A proline in a loop of the target, followed directly by a phenylalanine and a glycine, marks the site where the starting nanobody sits. The target is the Phage-Barnase-EndoU-ColicinE5/D-RelE like nuclease 2 domain-containing protein from the Parcubacteria group. Nothing here is measured: every structure and binding effect is a computational prediction.

Target sequence: MFDNNTHCPYYWIKERFVSPFGTIELTAEREKHIVLFHPEVRGQRKHVNATLAEPEVIRRSRFDPKVFILYRMISQGKYLAVVVKTNHRNFILTAYLTRNIQQS

Starting nanobody: EVQLVESGGGVVQPGGSLRLSCVASRISVSTYSFAWYRQTPGNQRDWLATILASGRLFYADSVKGRFTVSRDNAKNTVYLQMNSLRPEDTALYYCRDNNGNYWGQGTLVTVSS

Backbone model:
Amino acid sequence: MFDNNTHCPYYWIKERFVSPFGTIELTAEREKHIVLFHPEVRGQRKHVNATLAEPEVIRRSRFDPKVFILYRMISQGKYLAVVVKTNHRNFILTAYLTRNIQQS
Amino acid sequence: EVQLVESGGGVVQPGGSLRLSCVASRISVSTYSFAWYRQTPGNQRDWLATILASGRLFYADSVKGRFTVSRDNAKNTVYLQMNSLRPEDTALYYCRDNNGNYWGQGTLVTVSS
């Protein structure tokens, strides 16, 4: 997708990531959501990048077939989960730490 | 301009195999990431598999162990080898250039007894 940097401030793109689905965008609004509701992910940009680029497990959401959860272990028994919406544009919905991977 | 041309679709019985090809022009399959998707009527395209420029492979759970992605740099072609085909694999299959968001026209696979 061509990006000319003329975005509405509400949907401003903070960062783009490489993934198995192509480019995944993080908007300013989604970043604020993550910081507010999942503060343990704050400052974990390197782990978010690694999880999206090289996930260890990819699961399709049971509730929305266009939503995937990408997992990567960041410490013993603890995973970073990054939830992405895939369609014409791919973007991060949320991210969190978990000990449990959604079953296939 | 970038073009992707899928081929290799056809009619096959359950348990059968097909190999799909995606010939790329104007971009190199050795330096770009490619994915395979499929689509049934009334639904959006469904992700199946990805091969990164590095050669790393990712598969959707529904096809893992049955489908294999590979590429041939000399022919500038990405392949999807489909084994143990099931009726639910019936769909229009697309390849996609993940970097530039280009799609092919699709090739039809029909799995019926």

Residues are numbered sequentially along each chain, not by an antibody scheme. That proline is the target's Pro20, whose backbone hydrogen-bonds to the binder's Thr50 and Asn98. Binder Phe58 rests against target Pro20, Pro55 and Ile58, and framework Trp47 against target Phe21, Ile58 and Phe68. Binder Asp46, Arg56 and Asp61 form salt bridges with target Arg60, Glu54 and Arg59, respectively.

All substitutions are in the binder. Each mutant is built from and compared with the running best, initially the starting nanobody.

## Mutant 1

How do Thr50Arg, Phe58Leu and Asn101His look for binding?

Prediction: Poor; binding deteriorates sharply, and the running best stands.

No reliable pose emerges, so only the old contacts offer clues. In CDR2, arginine may be too long for threonine's place beside target Pro20, and leucine lacks Phe58's broad ring. Asn101 in CDR3 only grazes target His88 to begin with.

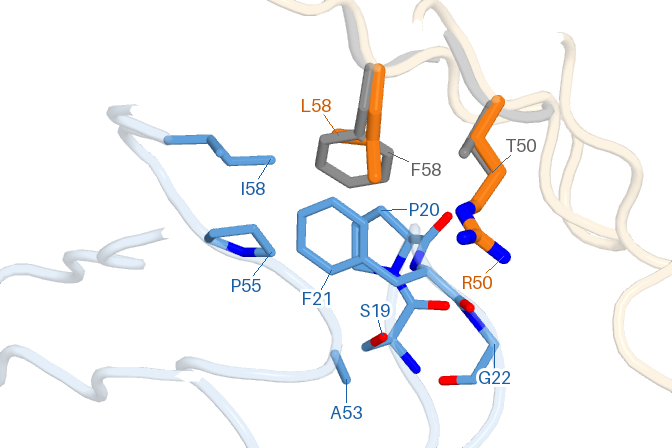
Phe58Leu and Thr50Arg overlaid on the earlier pose near target Pro20, Pro55 and Ile58, with old side chains gray, new ones orange and target residues blue. These views use one predicted model apiece and draw its polar contacts as dashes; the discussion ignores those that don't recur across predictions.

## Mutant 2

What's the binding verdict on Thr50Ser, Leu52Phe, Phe58Tyr and Arg96Trp?

Prediction: Unfavorable, with much weaker binding.

The complex cannot be modelled with confidence. Serine keeps Thr50's hydroxyl but drops a methyl that may help cover target Pro20. Tryptophan replaces the CDR3 arginine that hydrogen-bonds to the backbone of target Phe21, while positions 52 and 58 both grow. No single cause can be picked out.

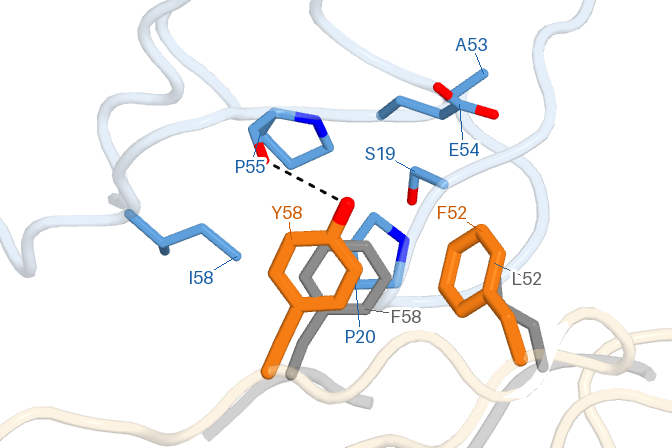
Phe58Tyr and Leu52Phe beside target Ser19, Pro20, Pro55 and Ile58.

## Mutant 3

Can I order Leu52Ile, Arg56Phe, Phe58Leu and Arg96Gln without worrying about losing binding?

Prediction: No, binding likely drops a long way.

The nanobody adopts a different pose. Binder Ile52 and Phe56 now cover target Pro20, while Leu58 leaves both prolines and lies against target Ile58 and Phe68. The salt bridge to target Glu54 disappears, and Gln96 has no lasting partner. The new nonpolar contacts apparently fail to replace the original arrangement.

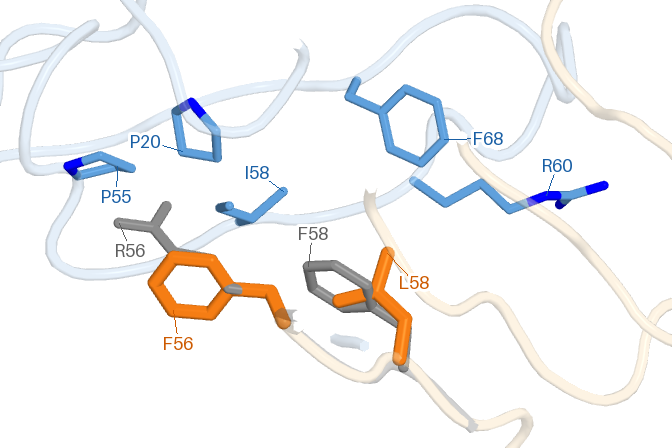
Phe58Leu and Arg56Phe near target Pro20, Ile58 and Phe68, with the old binder overlaid on the new pose.

## Mutant 4

Any binding penalty from Thr50Ser, Phe58Leu and Asn98Arg?

Prediction: Yes, a heavy one.

The pose becomes uncertain. All three original residues engage target Pro20, and CDR3's Asn98 also touches target Gly22. Shrinking two of them while putting a long, charged chain at the third plausibly spoils the fit around this loop.

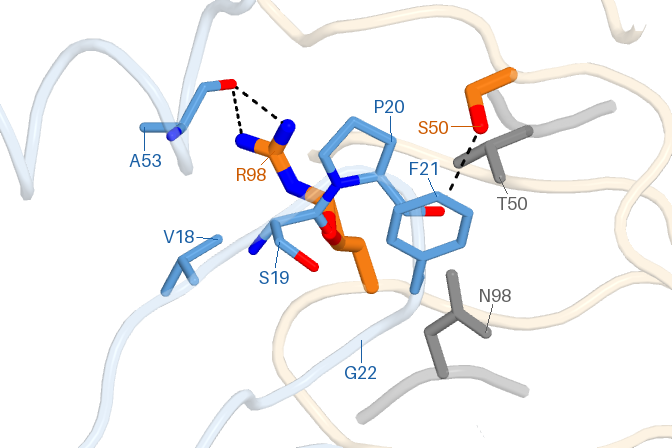
Asn98Arg and Thr50Ser around target Pro20, Phe21 and Gly22.

## Mutant 5

Are Phe58Gly, Arg96Asn and Asn98Arg likely to make the binder stickier toward the target?

Prediction: No, likely far less sticky.

Thr50 is intact, yet no dependable pose results. Glycine removes the whole ring that spans target Pro20, Pro55 and Ile58. The other two substitutions replace the CDR3 side chains that hydrogen-bond to the loop's backbone, so two parts of the interface may suffer together.

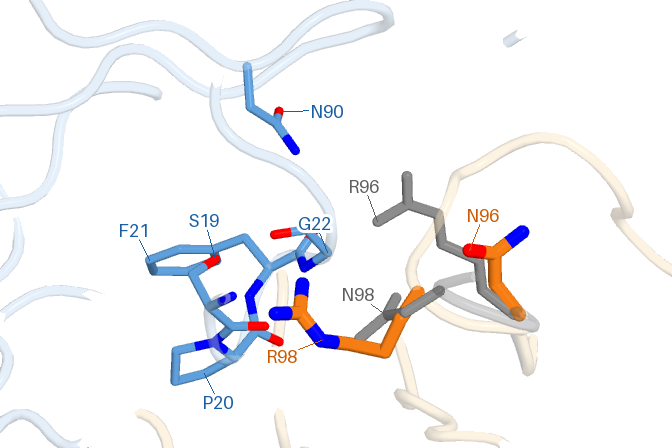
Asn98Arg and Arg96Asn overlaid on the earlier pose near target Pro20, Phe21 and Gly22.

## Mutant 6

How do Thr50Pro, Phe58Val, Arg96Pro and Asn101Gly look for binding?

Prediction: Poor, with a steep decline.

The binder's placement is unresolved. Proline cannot donate the hydrogen bonds that Thr50 and Arg96 offer the target's backbone, and it may distort the nanobody's own strands. Valine also has much less reach than Phe58.

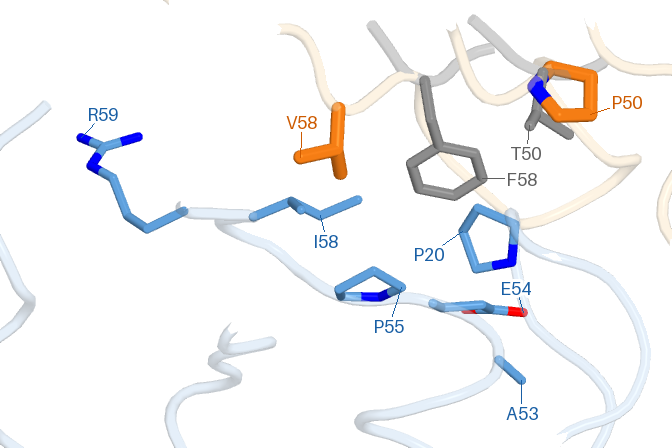
Phe58Val and Thr50Pro overlaid on the earlier pose beside target Pro20, Pro55 and Ile58.

## Mutant 7

What's the binding verdict on Leu52Val, Arg56His, Phe58Ile and Asn98Ser?

Prediction: Unfavorable: plainly weaker binding.

The pose shifts. Binder Ile58 keeps target Pro55 and Ile58 but loses Pro20, which binder Ser33 now touches. His56 trades the Glu54 salt bridge for a hydrogen bond to the backbone of target Glu56. Val52 meets target Glu54 and Pro55, and Ser98 meets target Ser19 and Thr23.

Although unchanged, binder Thr50 loses its hydrogen bond and Asp61 its salt bridge. A shift can thus cost contacts away from the substituted positions.

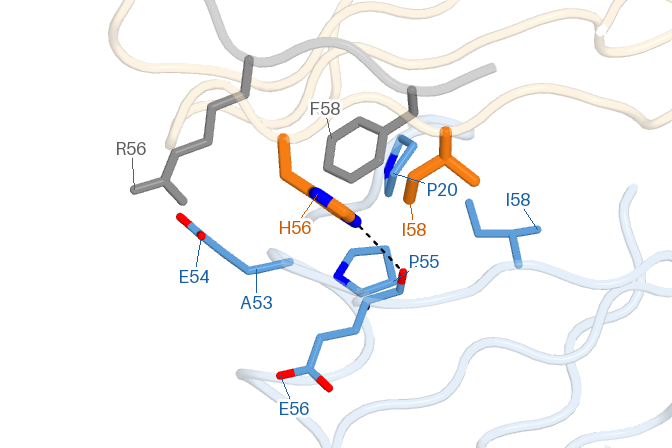
Phe58Ile and Arg56His near target Glu54, Pro55, Glu56 and Ile58.

## Mutant 8

Can I order Thr50Glu, Phe58Tyr, Asn98Tyr and Asn101Ile without worrying about losing binding?

Prediction: No, expect a large drop.

No convincing pose is found. Glutamate brings a charge to the nonpolar ring of target Pro20 and normally cannot donate a hydrogen bond as Thr50 does. Tyr98 may also crowd the loop around target Gly22.

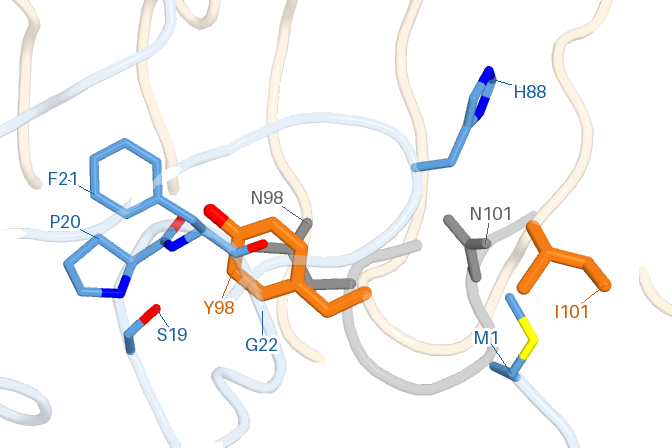
Asn98Tyr and Asn101Ile overlaid on the earlier pose near target Pro20, Gly22 and His88.

## Mutant 9

Any binding penalty from Leu52Met, Asn98Leu and Asn99Asp?

Prediction: None; it's a clear bonus. This mutant becomes the running best, and all three substitutions carry forward.

Met52 settles against target Ser19, which Leu52 only brushes. Leu98 gives up asparagine's hydrogen bond to target Pro20 but lies against Phe21 as well as Gly22. Position 99 has no steady partner before or after, and binder Arg96 loses its hydrogen bond to Phe21.

Better nonpolar coverage of the loop may outweigh the lost bonds, since water competes for exposed polar groups. The credit belongs to the three substitutions as a set.

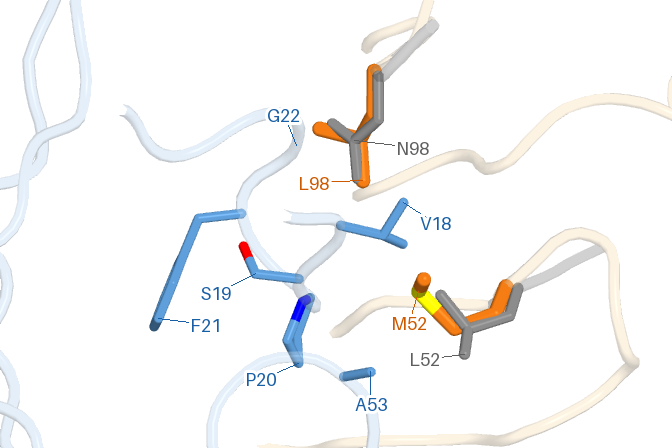
Asn98Leu and Leu52Met beside target Ser19, Pro20, Phe21 and Gly22.

## Mutant 10

Are Met52Gly, Arg56Thr, Arg96Lys and Leu98Ala likely to make the binder stickier toward the target?

Prediction: No, likely much less sticky.

Gly52 loses target Ser19, and Thr56 scarcely reaches target Glu54, ending the salt bridge. Ala98 makes a backbone hydrogen bond with target Gly22 but gives up leucine's packing. Lys96, like the arginine, only skims the loop. The shorter side chains probably leave too much of the site uncovered.

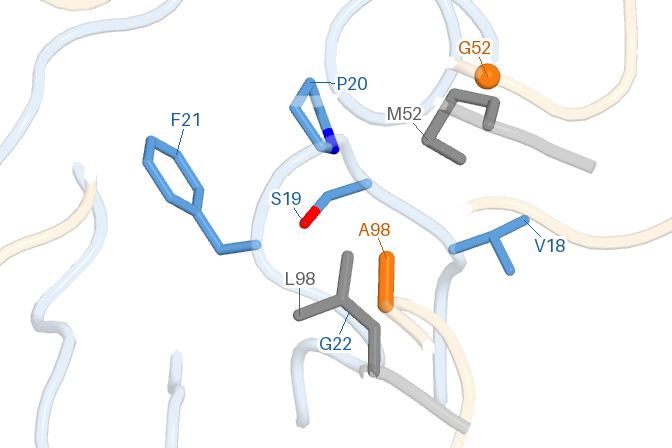
Leu98Ala and Met52Gly near target Ser19, Phe21 and Gly22.

## Mutant 11

How do Thr50Lys, Phe58Pro, Arg96His and Leu98Tyr look for binding?

Prediction: Poor; binding falls away badly.

The model settles on no trustworthy pose. A long, charged lysine and a small, rigid proline replace the two CDR2 residues holding target Pro20. Tyrosine may also be too large for Leu98's place against target Phe21 and Gly22.

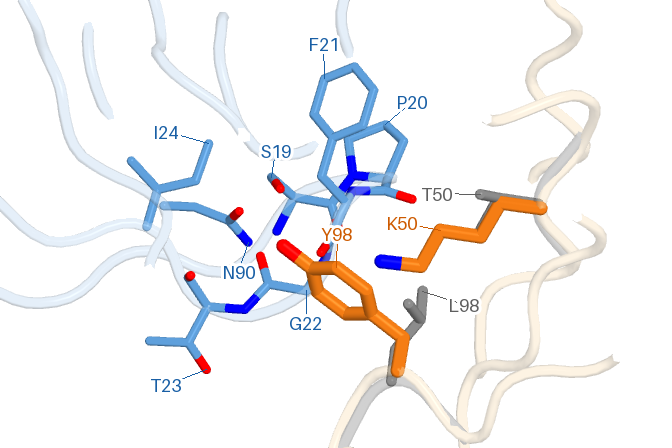
Leu98Tyr and Thr50Lys overlaid on the earlier pose around target Pro20, Phe21 and Gly22.

## Mutant 12

What's the binding verdict on Met52Gly, Arg56Ser, Arg96Lys and Leu98Gly?

Prediction: Unfavorable: far weaker binding.

Ser56 hydrogen-bonds to target Glu54, and binder Phe58 gains contact with it too, but the charge pairing is gone. Gly52 loses target Ser19, while Gly98 and Lys96 only brush the loop. As in mutant 10, keeping Thr50 and Phe58 appears insufficient when the surrounding side chains are cut back.

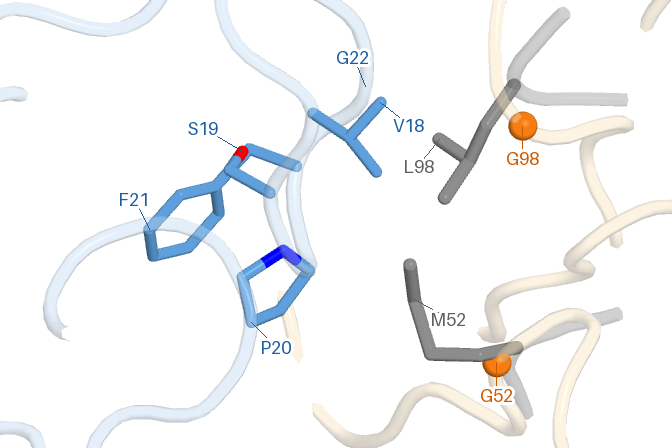
Leu98Gly and Met52Gly beside target Ser19, Phe21 and Gly22.

## Mutant 13

Can I order Ser28Leu, Phe34Met, Phe58Tyr and Gly100Tyr without worrying about losing binding?

Prediction: Yes, binding should hold about steady. The running best is unchanged.

Tyr58 preserves the ring's contacts with target Pro20, Pro55 and Ile58 and adds a hydrogen bond to the backbone of Pro55. Binder Met52 also reaches Pro20, while the other substituted positions stay off the target. This tolerance suggests that the losses in mutants 2 and 8 come from tyrosine's companions.

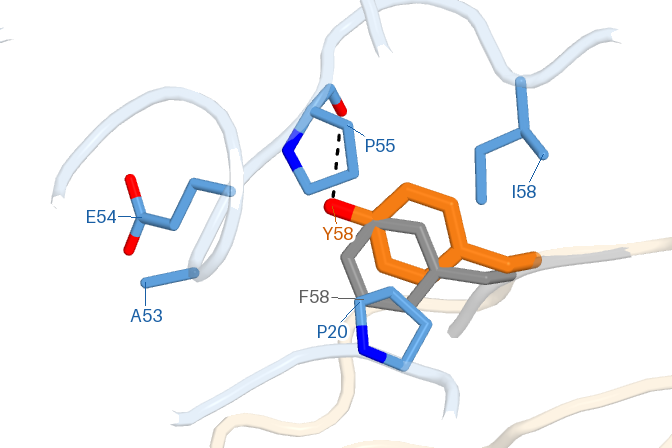
Phe58Tyr against target Pro20, Pro55 and Ile58.

## Mutant 14

Any binding penalty from Tyr32Arg, Ser33Asn, Phe34Met and Ser54Thr?

Prediction: None; binding plainly improves. All four substitutions carry forward into a new running best.

None of these positions, three in CDR1 and one in CDR2, has a steady target contact beforehand. Afterward, only Asn33 lightly touches target Val18. The contacts do not explain the gain, though an indirect effect on the binder's loops is possible.

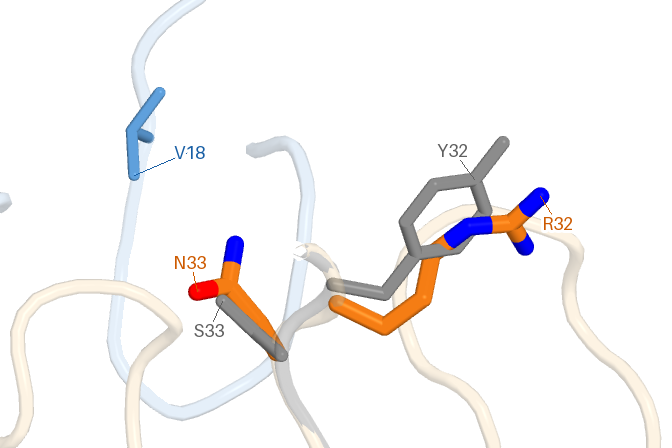
Ser33Asn and Tyr32Arg, shown with target Val18.

## Mutant 15

Are Thr50Ile, Arg56Lys, Phe58Gly and Leu98Tyr likely to make the binder stickier toward the target?

Prediction: No, likely a great deal less sticky.

The pose is again unreliable. Isoleucine branches like threonine but lacks the hydroxyl for bonding to target Pro20, and glycine removes the neighboring ring. Lys56 keeps a positive charge for target Glu54, but its effect, like that of the bulkier Tyr98, cannot be separated from these changes.

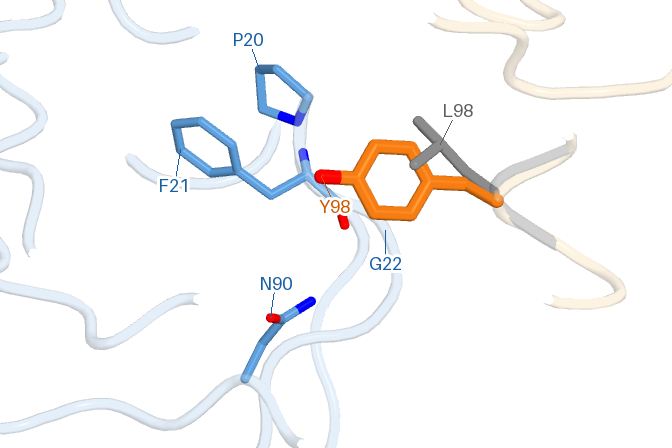
Leu98Tyr overlaid on the earlier pose near target Pro20, Phe21 and Gly22.

## Mutant 16

How do Thr50Gln, Arg56Gly and Phe58Gly look for binding?

Prediction: Poor; binding weakens greatly.

No credible placement emerges. The glycines strip CDR2 of its salt bridge to target Glu54 and its ring across the two prolines. Glutamine can donate a hydrogen bond, but is probably too long to reproduce Thr50's geometry.

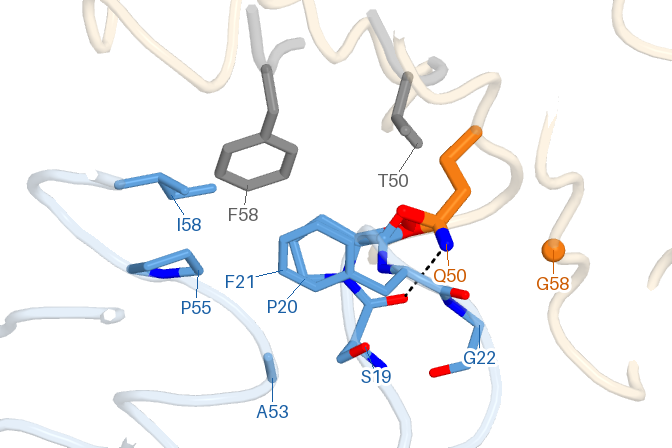
Thr50Gln and Phe58Gly near target Pro20, Pro55 and Ile58.

## Mutant 17

What's the binding verdict on Ser28Leu, Ala53Ser, Phe58Tyr and Asp99Asn?

Prediction: Indifferent: no real change, so none of these is kept.

Tyr58 again retains the ring's contacts and hydrogen-bonds to target Pro55, and the other three positions have no steady partners. Binder Arg56 also bonds to the Pro55 backbone but comes close to the like-charged target Arg72, while binder Asp61 loses its packing against target Arg59. These small changes may cancel.

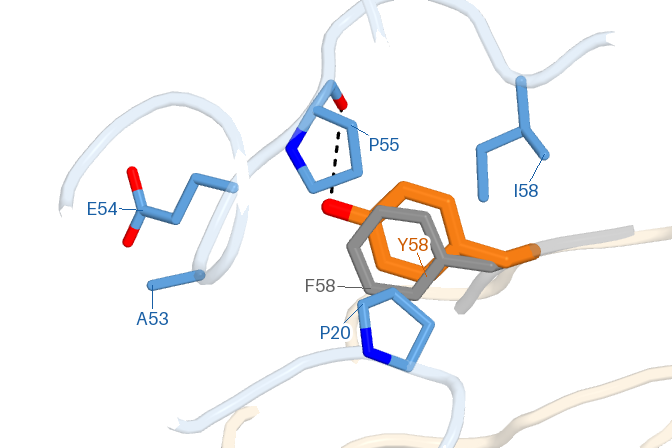
Phe58Tyr beside target Pro20, Glu54, Pro55 and Ile58.

## Mutant 18

Can I order Ser30Arg, Arg32His, Phe58Tyr and Asp99Asn without worrying about losing binding?

Prediction: Yes, binding should stay much the same. The running best remains.

Tyr58 repeats its packing and hydrogen bond, while positions 30, 32 and 99 stay off the target. Binder Arg45 gains a backbone hydrogen bond to target Lys66, and Met52 reaches Pro20. Binder Trp47 loses its backbone bond to target Arg60, and Asp61 its packing against Arg59. In all three neutral mutants, tyrosine's extra bond comes with no net predicted benefit.

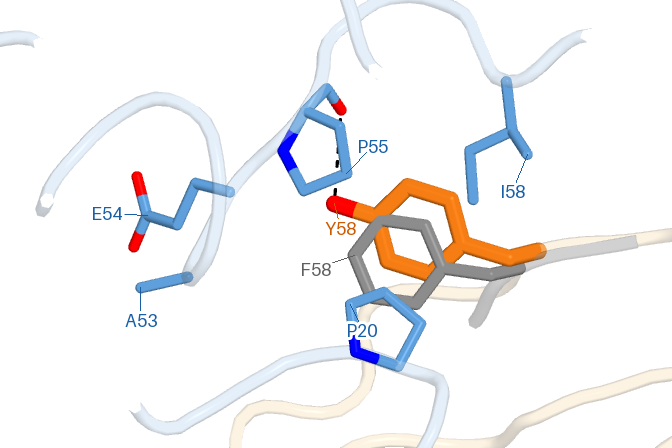
Phe58Tyr with target Pro20, Pro55 and Ile58.

## The overall best

Mutant 14 is the overall best, with a confidently modelled interface and far better predicted binding than the start. It carries Tyr32Arg, Ser33Asn, Phe34Met, Leu52Met, Ser54Thr, Asn98Leu and Asn99Asp.

Final nanobody: EVQLVESGGGVVQPGGSLRLSCVASRISVSTRNMAWYRQTPGNQRDWLATIMATGRLFYADSVKGRFTVSRDNAKNTVYLQMNSLRPEDTALYYCRDLDGNYWGQGTLVTVSS

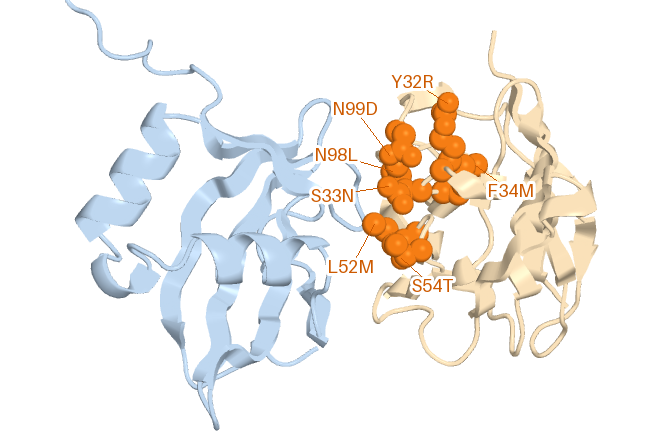
The whole final complex, with the target pale blue, the binder pale orange and side chains that differ from the start as orange spheres.

## What this target wants

The predictions favor close coverage of the target loop from Ser19 to Gly22 and the nearby Pro55 and Ile58. At binder position 50 they favor threonine, small and able to hydrogen-bond to Pro20. Position 58 suits an aromatic ring, either phenylalanine or tyrosine. Medium-sized nonpolar side chains, Met52 and Leu98, flank the loop, and Arg56 supplies a long, positive partner for target Glu54.

The binder's framework completes the modelled interface. Trp47 covers target Phe21, Ile58 and Phe68, Gln44 hydrogen-bonds to target Lys66, and Asp46 and Asp61 pair with target Arg60 and Arg59. These positions are never varied, so their importance is inferred from contacts alone.

The predictions argue against replacing Thr50, losing the ring at 58, shrinking 52, 56 and 98 together, or placing arginine or tyrosine at 98. Every mutant contains several substitutions, so these warnings rest on recurring patterns rather than isolated effects.